# Side-chain replacements in a minibinder against ferrous iron transport protein A

The starting design was an 80-residue minibinder, modelled with its β-sheet and adjoining loops lying against ferrous iron transport protein A from Flavobacterium.

Target sequence: MSEYNASILKKGQSAQITDINIDEIPLKLIEMGCLPGNDIELIQIAPMGDPLFFNVNDSKVAIRKKTASAIYINQESIK

Starting sequence: EEYENYGAYVRKIKEGVELEAMILVDEPYPLGTYIFPRDKKTKESDYLYSKEEKVKNKKELEEKIKEFLKKFEEINKKLQ

Backbone model:
């Protein structure tokens, strides 16, 4: 659901992406694999809580928390 | 678009431990630059460098990124 998104992950957790809000996601993130069916892992949180640093398809990327909230995940896939 | 996400740089320090440099560029705002080691086994990391700053234009942005990457390589060299 929309309340389950990449921004709620804790450091070291990963989850499977179920959907993205295309209007909120830069094309570059889509090209790197921020797409339904792929895994996303939270690597680290910036000192001020934003941005978040993710691993997506073996690529490391910094994503603002607001942008991460537009990457929806399967709650049951969180591990 | 060409300001957006200069990406991540990774260097191996030792088995299971990497030094990571992360760059975030938001329009029209700040440049975020961060360096931290990451222990893949423990998932523990502390920041060795963390800065967010406002840049005026693309030229200043490029200069700041060059300075950051030089700092990254200096830190990596010391940790080798």
């Amino acid at each position: 659901m929309s309340e389950y998104n990449a921004s709620i992950l804790k450091k070291g957790q990963s989850a499977q992406i179920t959907d993205i809000n295309i209007d909120e996601i830069p094309l570059k993130l889509i090209e790197m694999g921020c797409l339904p069916g792929n895994d996303i892992e939270l690597i680290q949180i910036a000192p001020m809580g934003d941005p978040l640093f993710f691993n997506v398809n073996d690529s490391k990327v910094a994503i603002r928390k607001k942008t991460a909230s537009a990457i929806y995940i399967n709650q049951e896939s969180i591990k | 678009e060409e300001y957006e996400n200069y990406g991540a740089y990774v260097r191996k320090i030792k088995e299971g431990v990497e030094l990571e440099a992360m760059i975030l560029v938001d329009e029209p705002y700040p440049l975020g630059t961060y360096i931290f080691p990451r222990d893949k086994k423990t998932k523990e990391s502390d920041y060795l460098y963390s800065k967010e700053e406002k840049v005026k234009n693309k030229k200043e942005l490029e200069e700041k990124i060059k300075e950051f990457l030089k700092k990254f390589e200096e830190i990596n060299k010391k940790l080798q």

Binder Met22, Leu24, Tyr34 and Phe36 covered a largely nonpolar target surface including Ile43, Pro51, Phe53 and Ala62, flanked by salt bridges to target Glu41 and Arg64. All structures and outcomes here came from computation, not measurement. Replaced residues belong to the binder, and their contact partners to the target.

## Glu4→Arg/Tyr34→His/Ser45→Asp

Glu4 grazed target Lys28, Tyr34 lay against Pro51 and Phe53, and Ser45 hydrogen-bonded to Gln44. These replacements seemed to hurt predicted binding. The mutant could not be placed reliably, and no single replacement could be blamed.

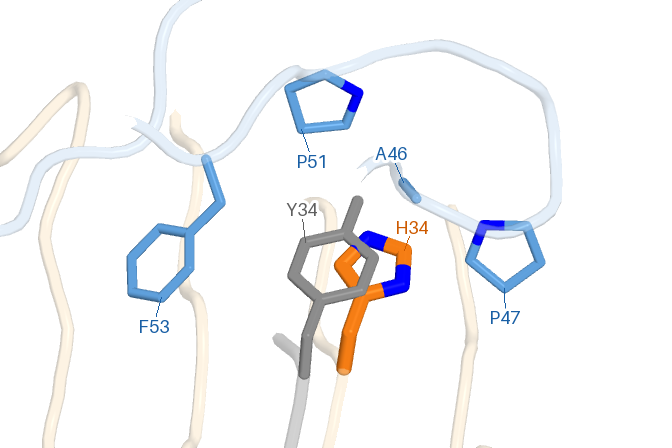
Tyr34→His near target Pro51 and Phe53, with the old side chain gray, the new one orange and target residues blue. Here and below, any dashes link polar atoms that lie close in one sampled model; the discussion ignores those that don't recur across predictions.

## Phe36→Leu

Phe36, on strand 3, rested on target Ile43 and Gln44. The mutant was predicted to be a looser binder than the starting design. No dependable pose emerged; leucine, though also nonpolar, may have covered less of this patch than the ring.

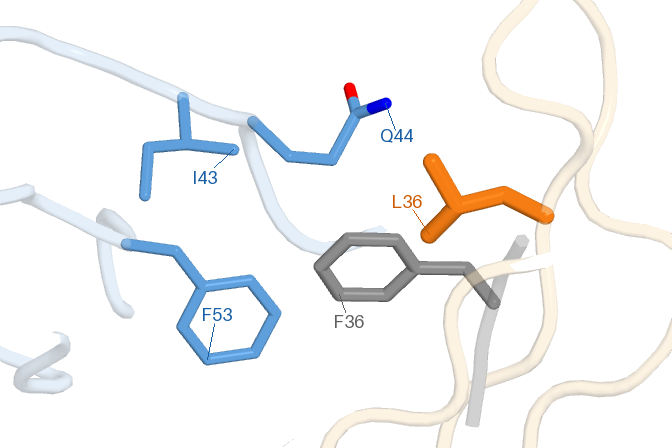
Phe36→Leu beside target Ile43, Gln44 and Phe53.

## Tyr34→Phe/Glu44→Asn/Tyr47→Lys

Tyr34 touched target Pro51 and Phe53, and Glu44 had no steady partner. Loop residue Tyr47 covered Gln44 through Pro47 and Phe53, hydrogen-bonding to the Ile45 backbone. For predicted binding, the combination was detrimental. Its placement was uncertain, plausibly because lysine could not reproduce the broad contact of Tyr47.

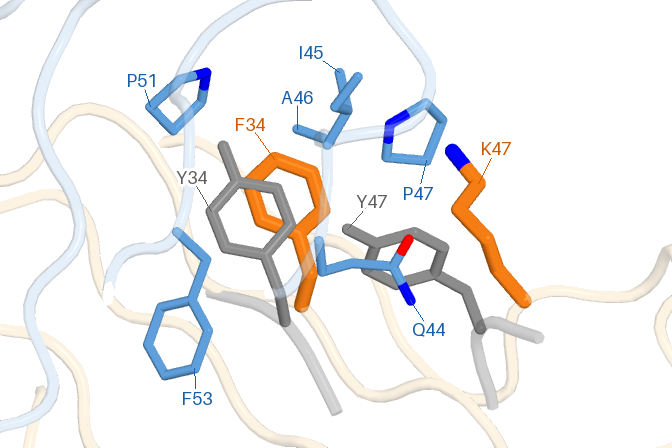
Tyr47→Lys and Tyr34→Phe near target Ile45, Pro47 and Phe53.

## Met22→Asn/Asp26→Glu/Phe36→Thr

Met22 contacted target Phe53, Lys60, Val61 and Ala62, Asp26 paired with Arg64, and Phe36 covered Ile43 and Gln44. Computed binding was impaired. No clear pose remained, perhaps because two large nonpolar side chains had become small and polar.

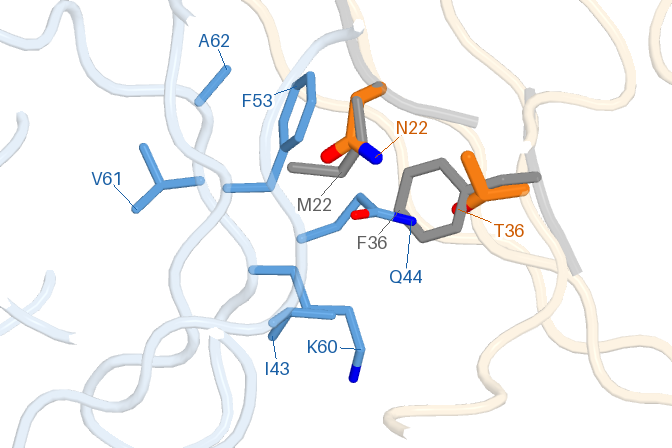
Met22→Asn and Phe36→Thr, overlaid on the earlier pose, near target Ile43, Phe53 and Val61.

## Glu52→Asn

Glu52, on strand 4, only brushed target Asp50, Pro51 and Arg64. The mutant was predicted to bind about as well as the starting design and was not kept. Asn52 merely grazed Met48, suggesting a peripheral position.

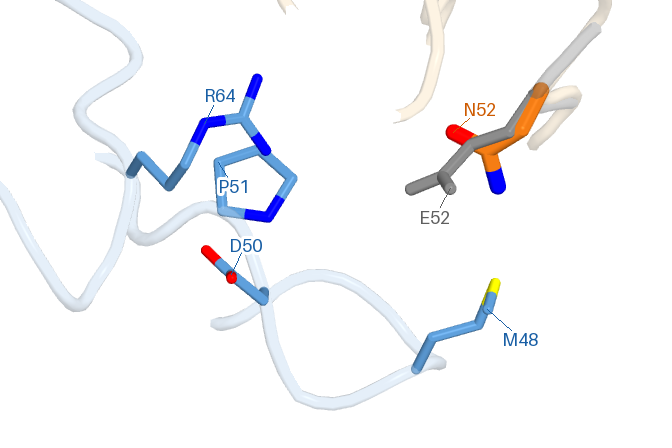
Glu52→Asn near target Met48, Asp50, Pro51 and Arg64.

## Glu4→Leu

Loop residue Glu4 made only marginal contact with target Lys28. With leucine there, predicted affinity decreased. The mutant had no reliable pose, which so faint an original contact did not explain.

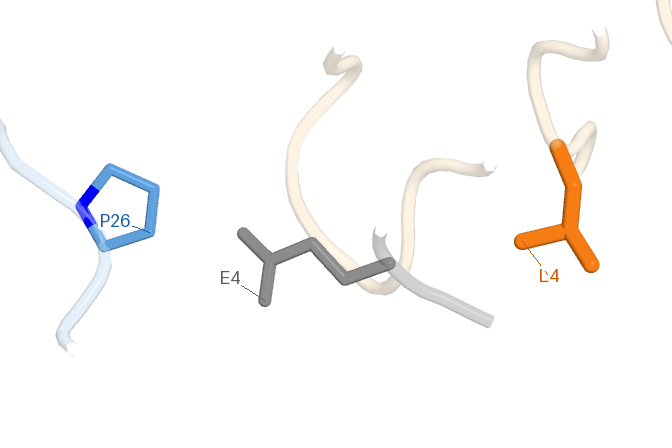
Glu4→Leu, overlaid on the earlier pose, near target Pro26.

## Met22→Phe

Met22, on strand 2, sat against target Phe53, Lys60, Val61 and Ala62. The replacement seemed to help predicted binding and was carried forward. Phe22 kept the same partners, so its rigid ring probably filled this nonpolar site better than flexible methionine.

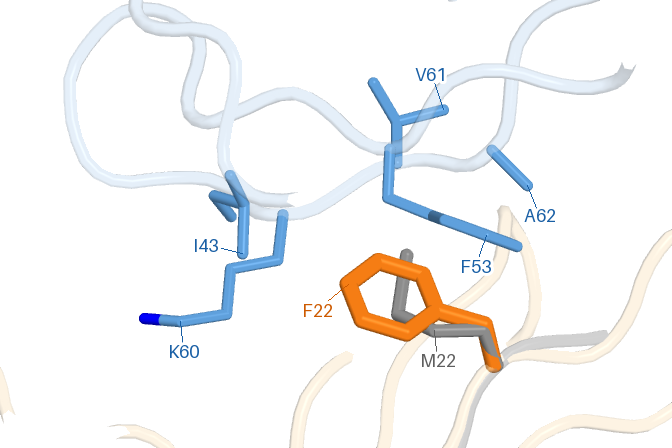
Met22→Phe among target Phe53, Lys60, Val61 and Ala62.

## Tyr6→Phe/Glu20→Ile/Arg38→Tyr

Tyr6, on strand 1, touched target Lys28, Leu29, Met32 and Val61. Glu20 lay against Lys60, while Arg38 formed a salt bridge with Glu41 and touched Ile43. The mutant was predicted to be a far tighter binder than the best design so far, and all three replacements were kept.

Phe6 retained Lys28, Leu29 and Met32, Ile20 stayed on Lys60, and Tyr38 lay against Glu41 and Ile43, hydrogen-bonding to the former. Binder Ser45 gained hydrogen bonds to Ile43 and Gln44. Less polar side chains may have been easier to bury, although no replacement was tested alone.

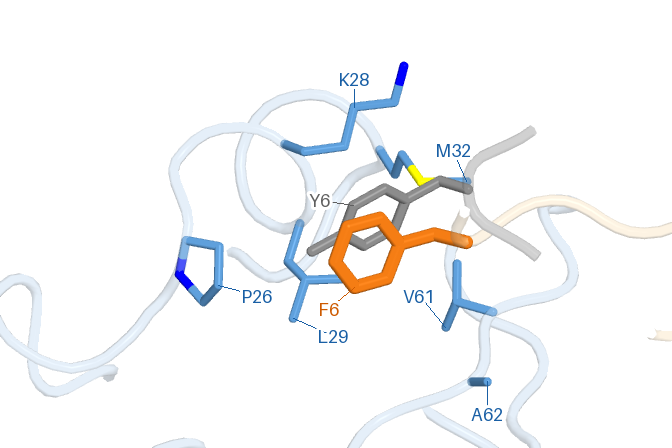
Tyr6→Phe near target Lys28, Leu29 and Met32.

## Tyr47→Thr

Tyr47 lay on target Gln44 and Pro47 and hydrogen-bonded to the Ile45 backbone. The replacement was strongly detrimental to modelled binding. Thr47 scarcely reached Gln44 and Pro47 and lost the hydrogen bond, suggesting that a hydroxyl was of little use without the ring's reach.

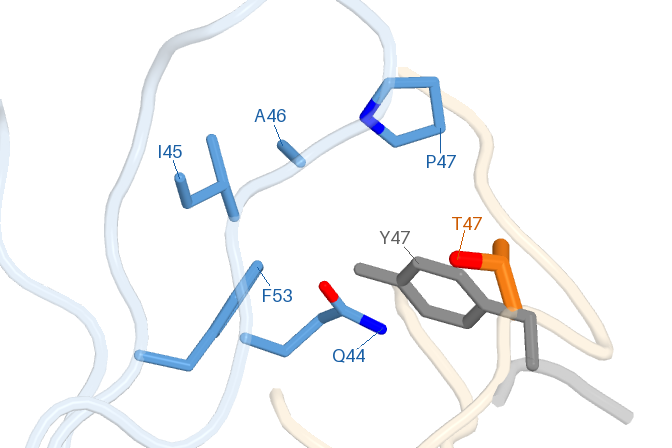
Tyr47→Thr beside target Gln44, Ile45 and Pro47.

## Asp26→Glu/Tyr47→Glu/Glu52→Asn

Asp26 paired with target Arg64, Tyr47 engaged Gln44, Ile45 and Pro47, and Glu52 brushed Met48. Predicted binding was severely impaired. Glu26 kept the salt bridge and Asn52 stayed marginal, whereas Glu47 retained only Pro47, making loss of the tyrosine the likeliest cause.

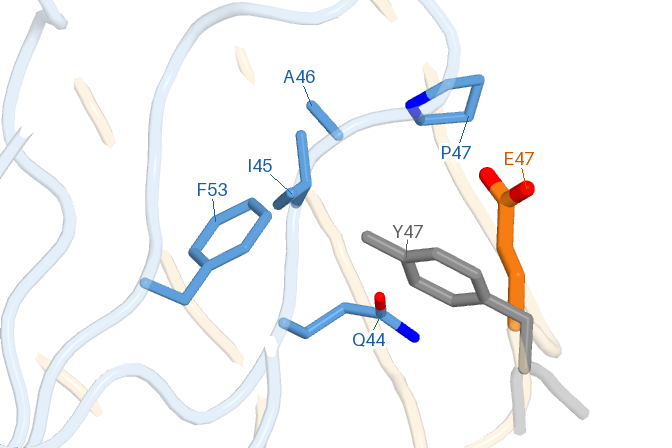
Tyr47→Glu beside target Gln44, Ile45 and Pro47.

## Phe6→Tyr/Phe22→Met/Tyr34→Trp

Phe6 touched target Lys28, Leu29 and Met32, Phe22 occupied its site by Phe53, and Tyr34 contacted Pro47 and Phe53. The mutant was expected to bind less well than the best design so far. Tyr6 kept only Lys28, Met22 retained the same partners, and Trp34 met Ala46, Pro51 and Phe53. Undoing the earlier gain at position 22 probably contributed, as may the reduced packing at position 6.

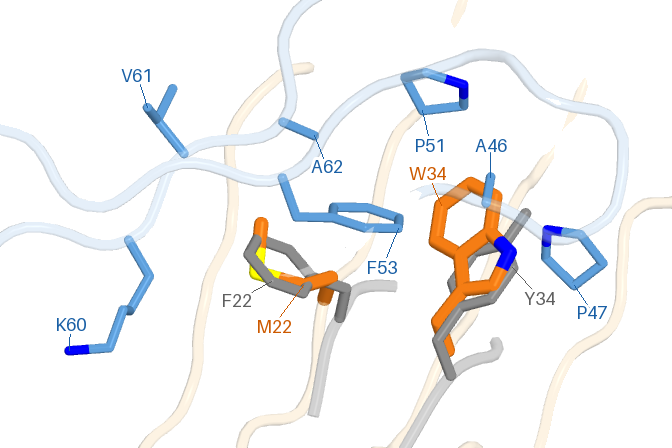
Phe22→Met and Tyr34→Trp near target Pro51, Phe53 and Val61.

## Gly7→Lys

Gly7, on strand 1, had no steady target partner. Predicted affinity increased with lysine, which was carried forward. Lys7 made no lasting contact either, but neighbouring Phe6 gained target Val61 and Ala62. The benefit was presumably indirect, perhaps because replacing flexible glycine steadied the strand.

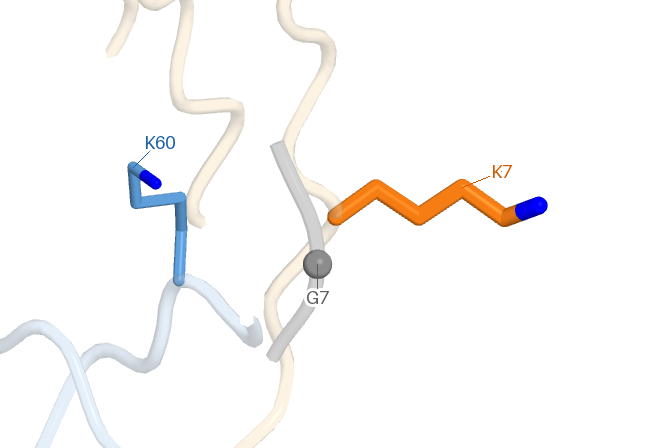
Gly7→Lys with target Lys60.

## Glu27→Asp

Loop residue Glu27 grazed target Arg64. Shortening it seemed not to matter for predicted binding, and the replacement was not kept. Asp27 had no steady partner, consistent with a position outside the main interface.

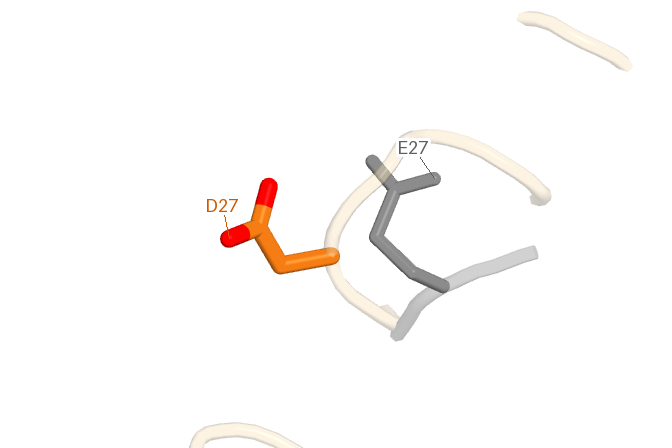
Glu27→Asp, with the old binder overlaid on the new pose and no target residue close enough to draw.

## Phe6→Tyr/Leu24→Lys/Glu52→Lys

Phe6 contacted target Leu29, Met32, Val61 and Ala62, Leu24 covered Pro51 and Phe53, and Glu52 brushed Pro47. The mutant was modelled as a looser binder than the best design so far. Tyr6 gained hydrogen bonds to Lys28 and Lys60 but left Leu29 and Met32, while Lys24 lost Phe53 and sat near Arg64. Lost packing and charge repulsion may have outweighed the new bonds.

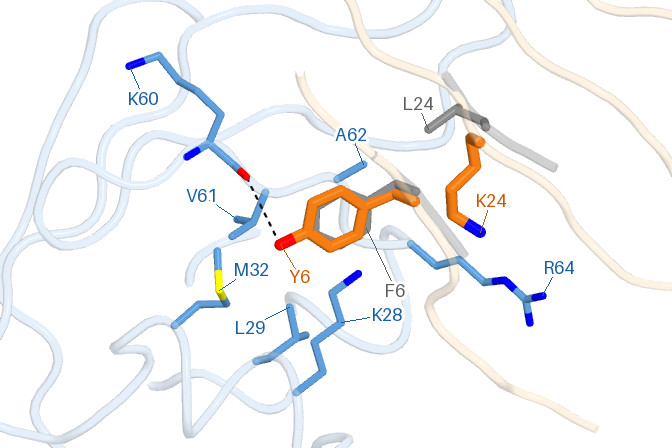
Phe6→Tyr and Leu24→Lys near target Leu29, Met32, Lys60 and Arg64.

## Glu2→Trp/Glu18→Val/Phe22→Leu

Glu2 grazed target Pro26 and Thr67, Glu18 formed a salt bridge with Lys60, and Phe22 touched Phe53 and Lys60 through Ala62. For computed binding, the combination was highly detrimental. Trp2 and Val18 had no steady partners, Leu22 reached only Phe53, and binder Phe6 lost Leu29 and Met32. Both the thinner packing and the missing salt bridge probably mattered.

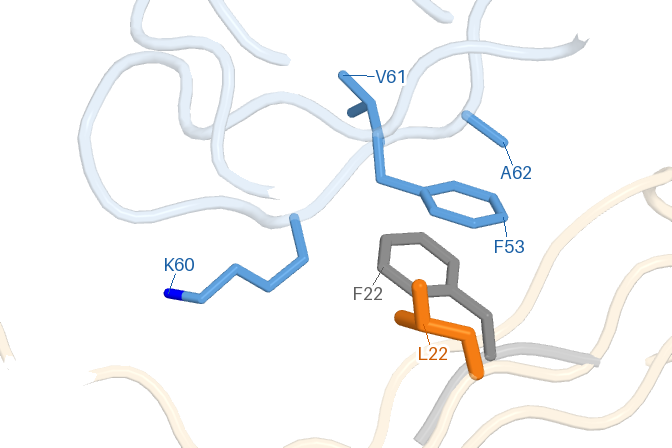
Phe22→Leu near target Phe53, Lys60, Val61 and Ala62.

## Ser45→Glu

Loop residue Ser45 hydrogen-bonded to target Gln44 and the Ile43 backbone. Modelled binding was impaired by glutamate. Glu45 bonded to Lys11 and Gln44 through its backbone alone, suggesting that the longer side chain could not substitute for serine's short-range hydroxyl.

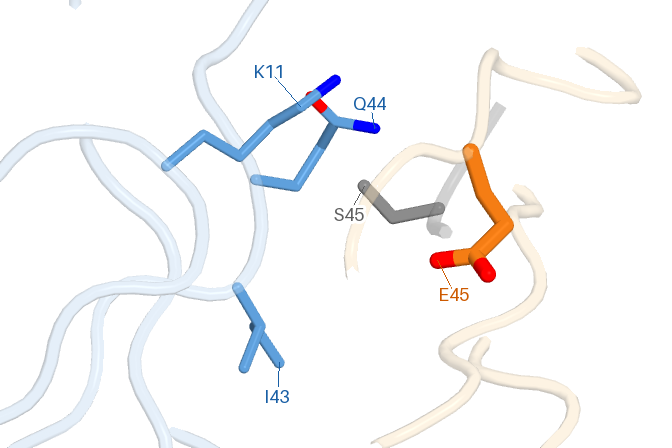
Ser45→Glu near target Lys11, Ile43 and Gln44.

## Phe22→Met/Phe36→Asn/Ser45→Glu

Phe22 and Phe36 both touched target Phe53, and Phe36 and Ser45 both engaged Ile43 and Gln44. The mutant was predicted to bind far worse than the best design so far. It could not be placed with confidence, probably because two rings and the serine hydroxyl were lost together.

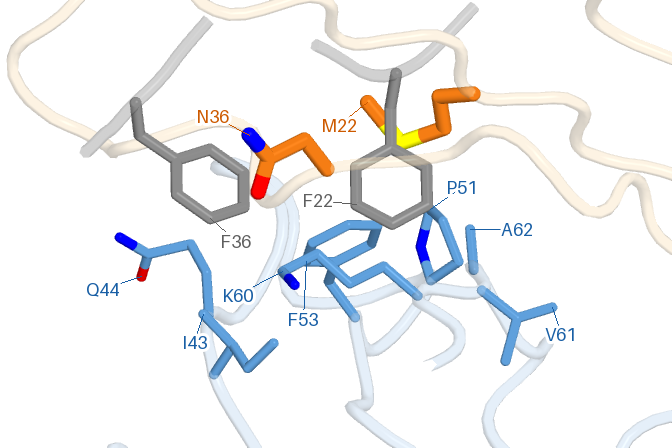
Phe22→Met and Phe36→Asn near target Ile43, Gln44, Phe53 and Val61.

## Tyr6→Phe/Gly7→Lys/Glu20→Ile/Met22→Phe/Arg38→Tyr

The best design overall carried these five replacements. It had a confidently modelled interface and was predicted to bind far better than the starting design.

Final sequence: EEYENFKAYVRKIKEGVELIAFILVDEPYPLGTYIFPYDKKTKESDYLYSKEEKVKNKKELEEKIKEFLKKFEEINKKLQ

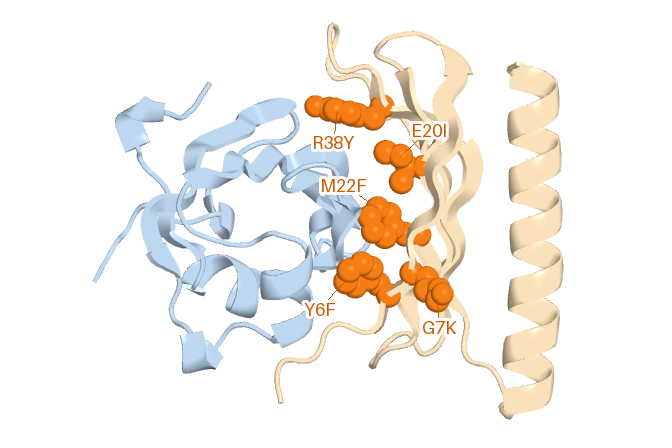
The final complex, with the target pale blue, the binder pale orange and side chains differing from the start as orange spheres.

## What the predictions favored

The predictions favored aromatic binder residues across the target's sheet: phenylalanine at 22 against Phe53, Val61 and Ala62, phenylalanine at 36 over Ile43 and Gln44, and tyrosine at 47 reaching Pro47 and the Ile45 backbone. They also preferred a small hydrogen-bonding serine at 45 and, away from direct contact, lysine over glycine at 7.

Binder Phe6, Ile20 and Tyr38 were favored as a group. Leu24 and Tyr34 added packing on target Phe53, while acidic binder residues paired with Lys60 and Arg64, and binder lysines with Glu41.

The predictions argued against nonaromatic side chains at binder positions 22, 36 and 47, an acid at 45 and, for unclear reasons, leucine at 4. Evidence against tyrosine at 6 or a positive charge near target Arg64 came only from combined replacements.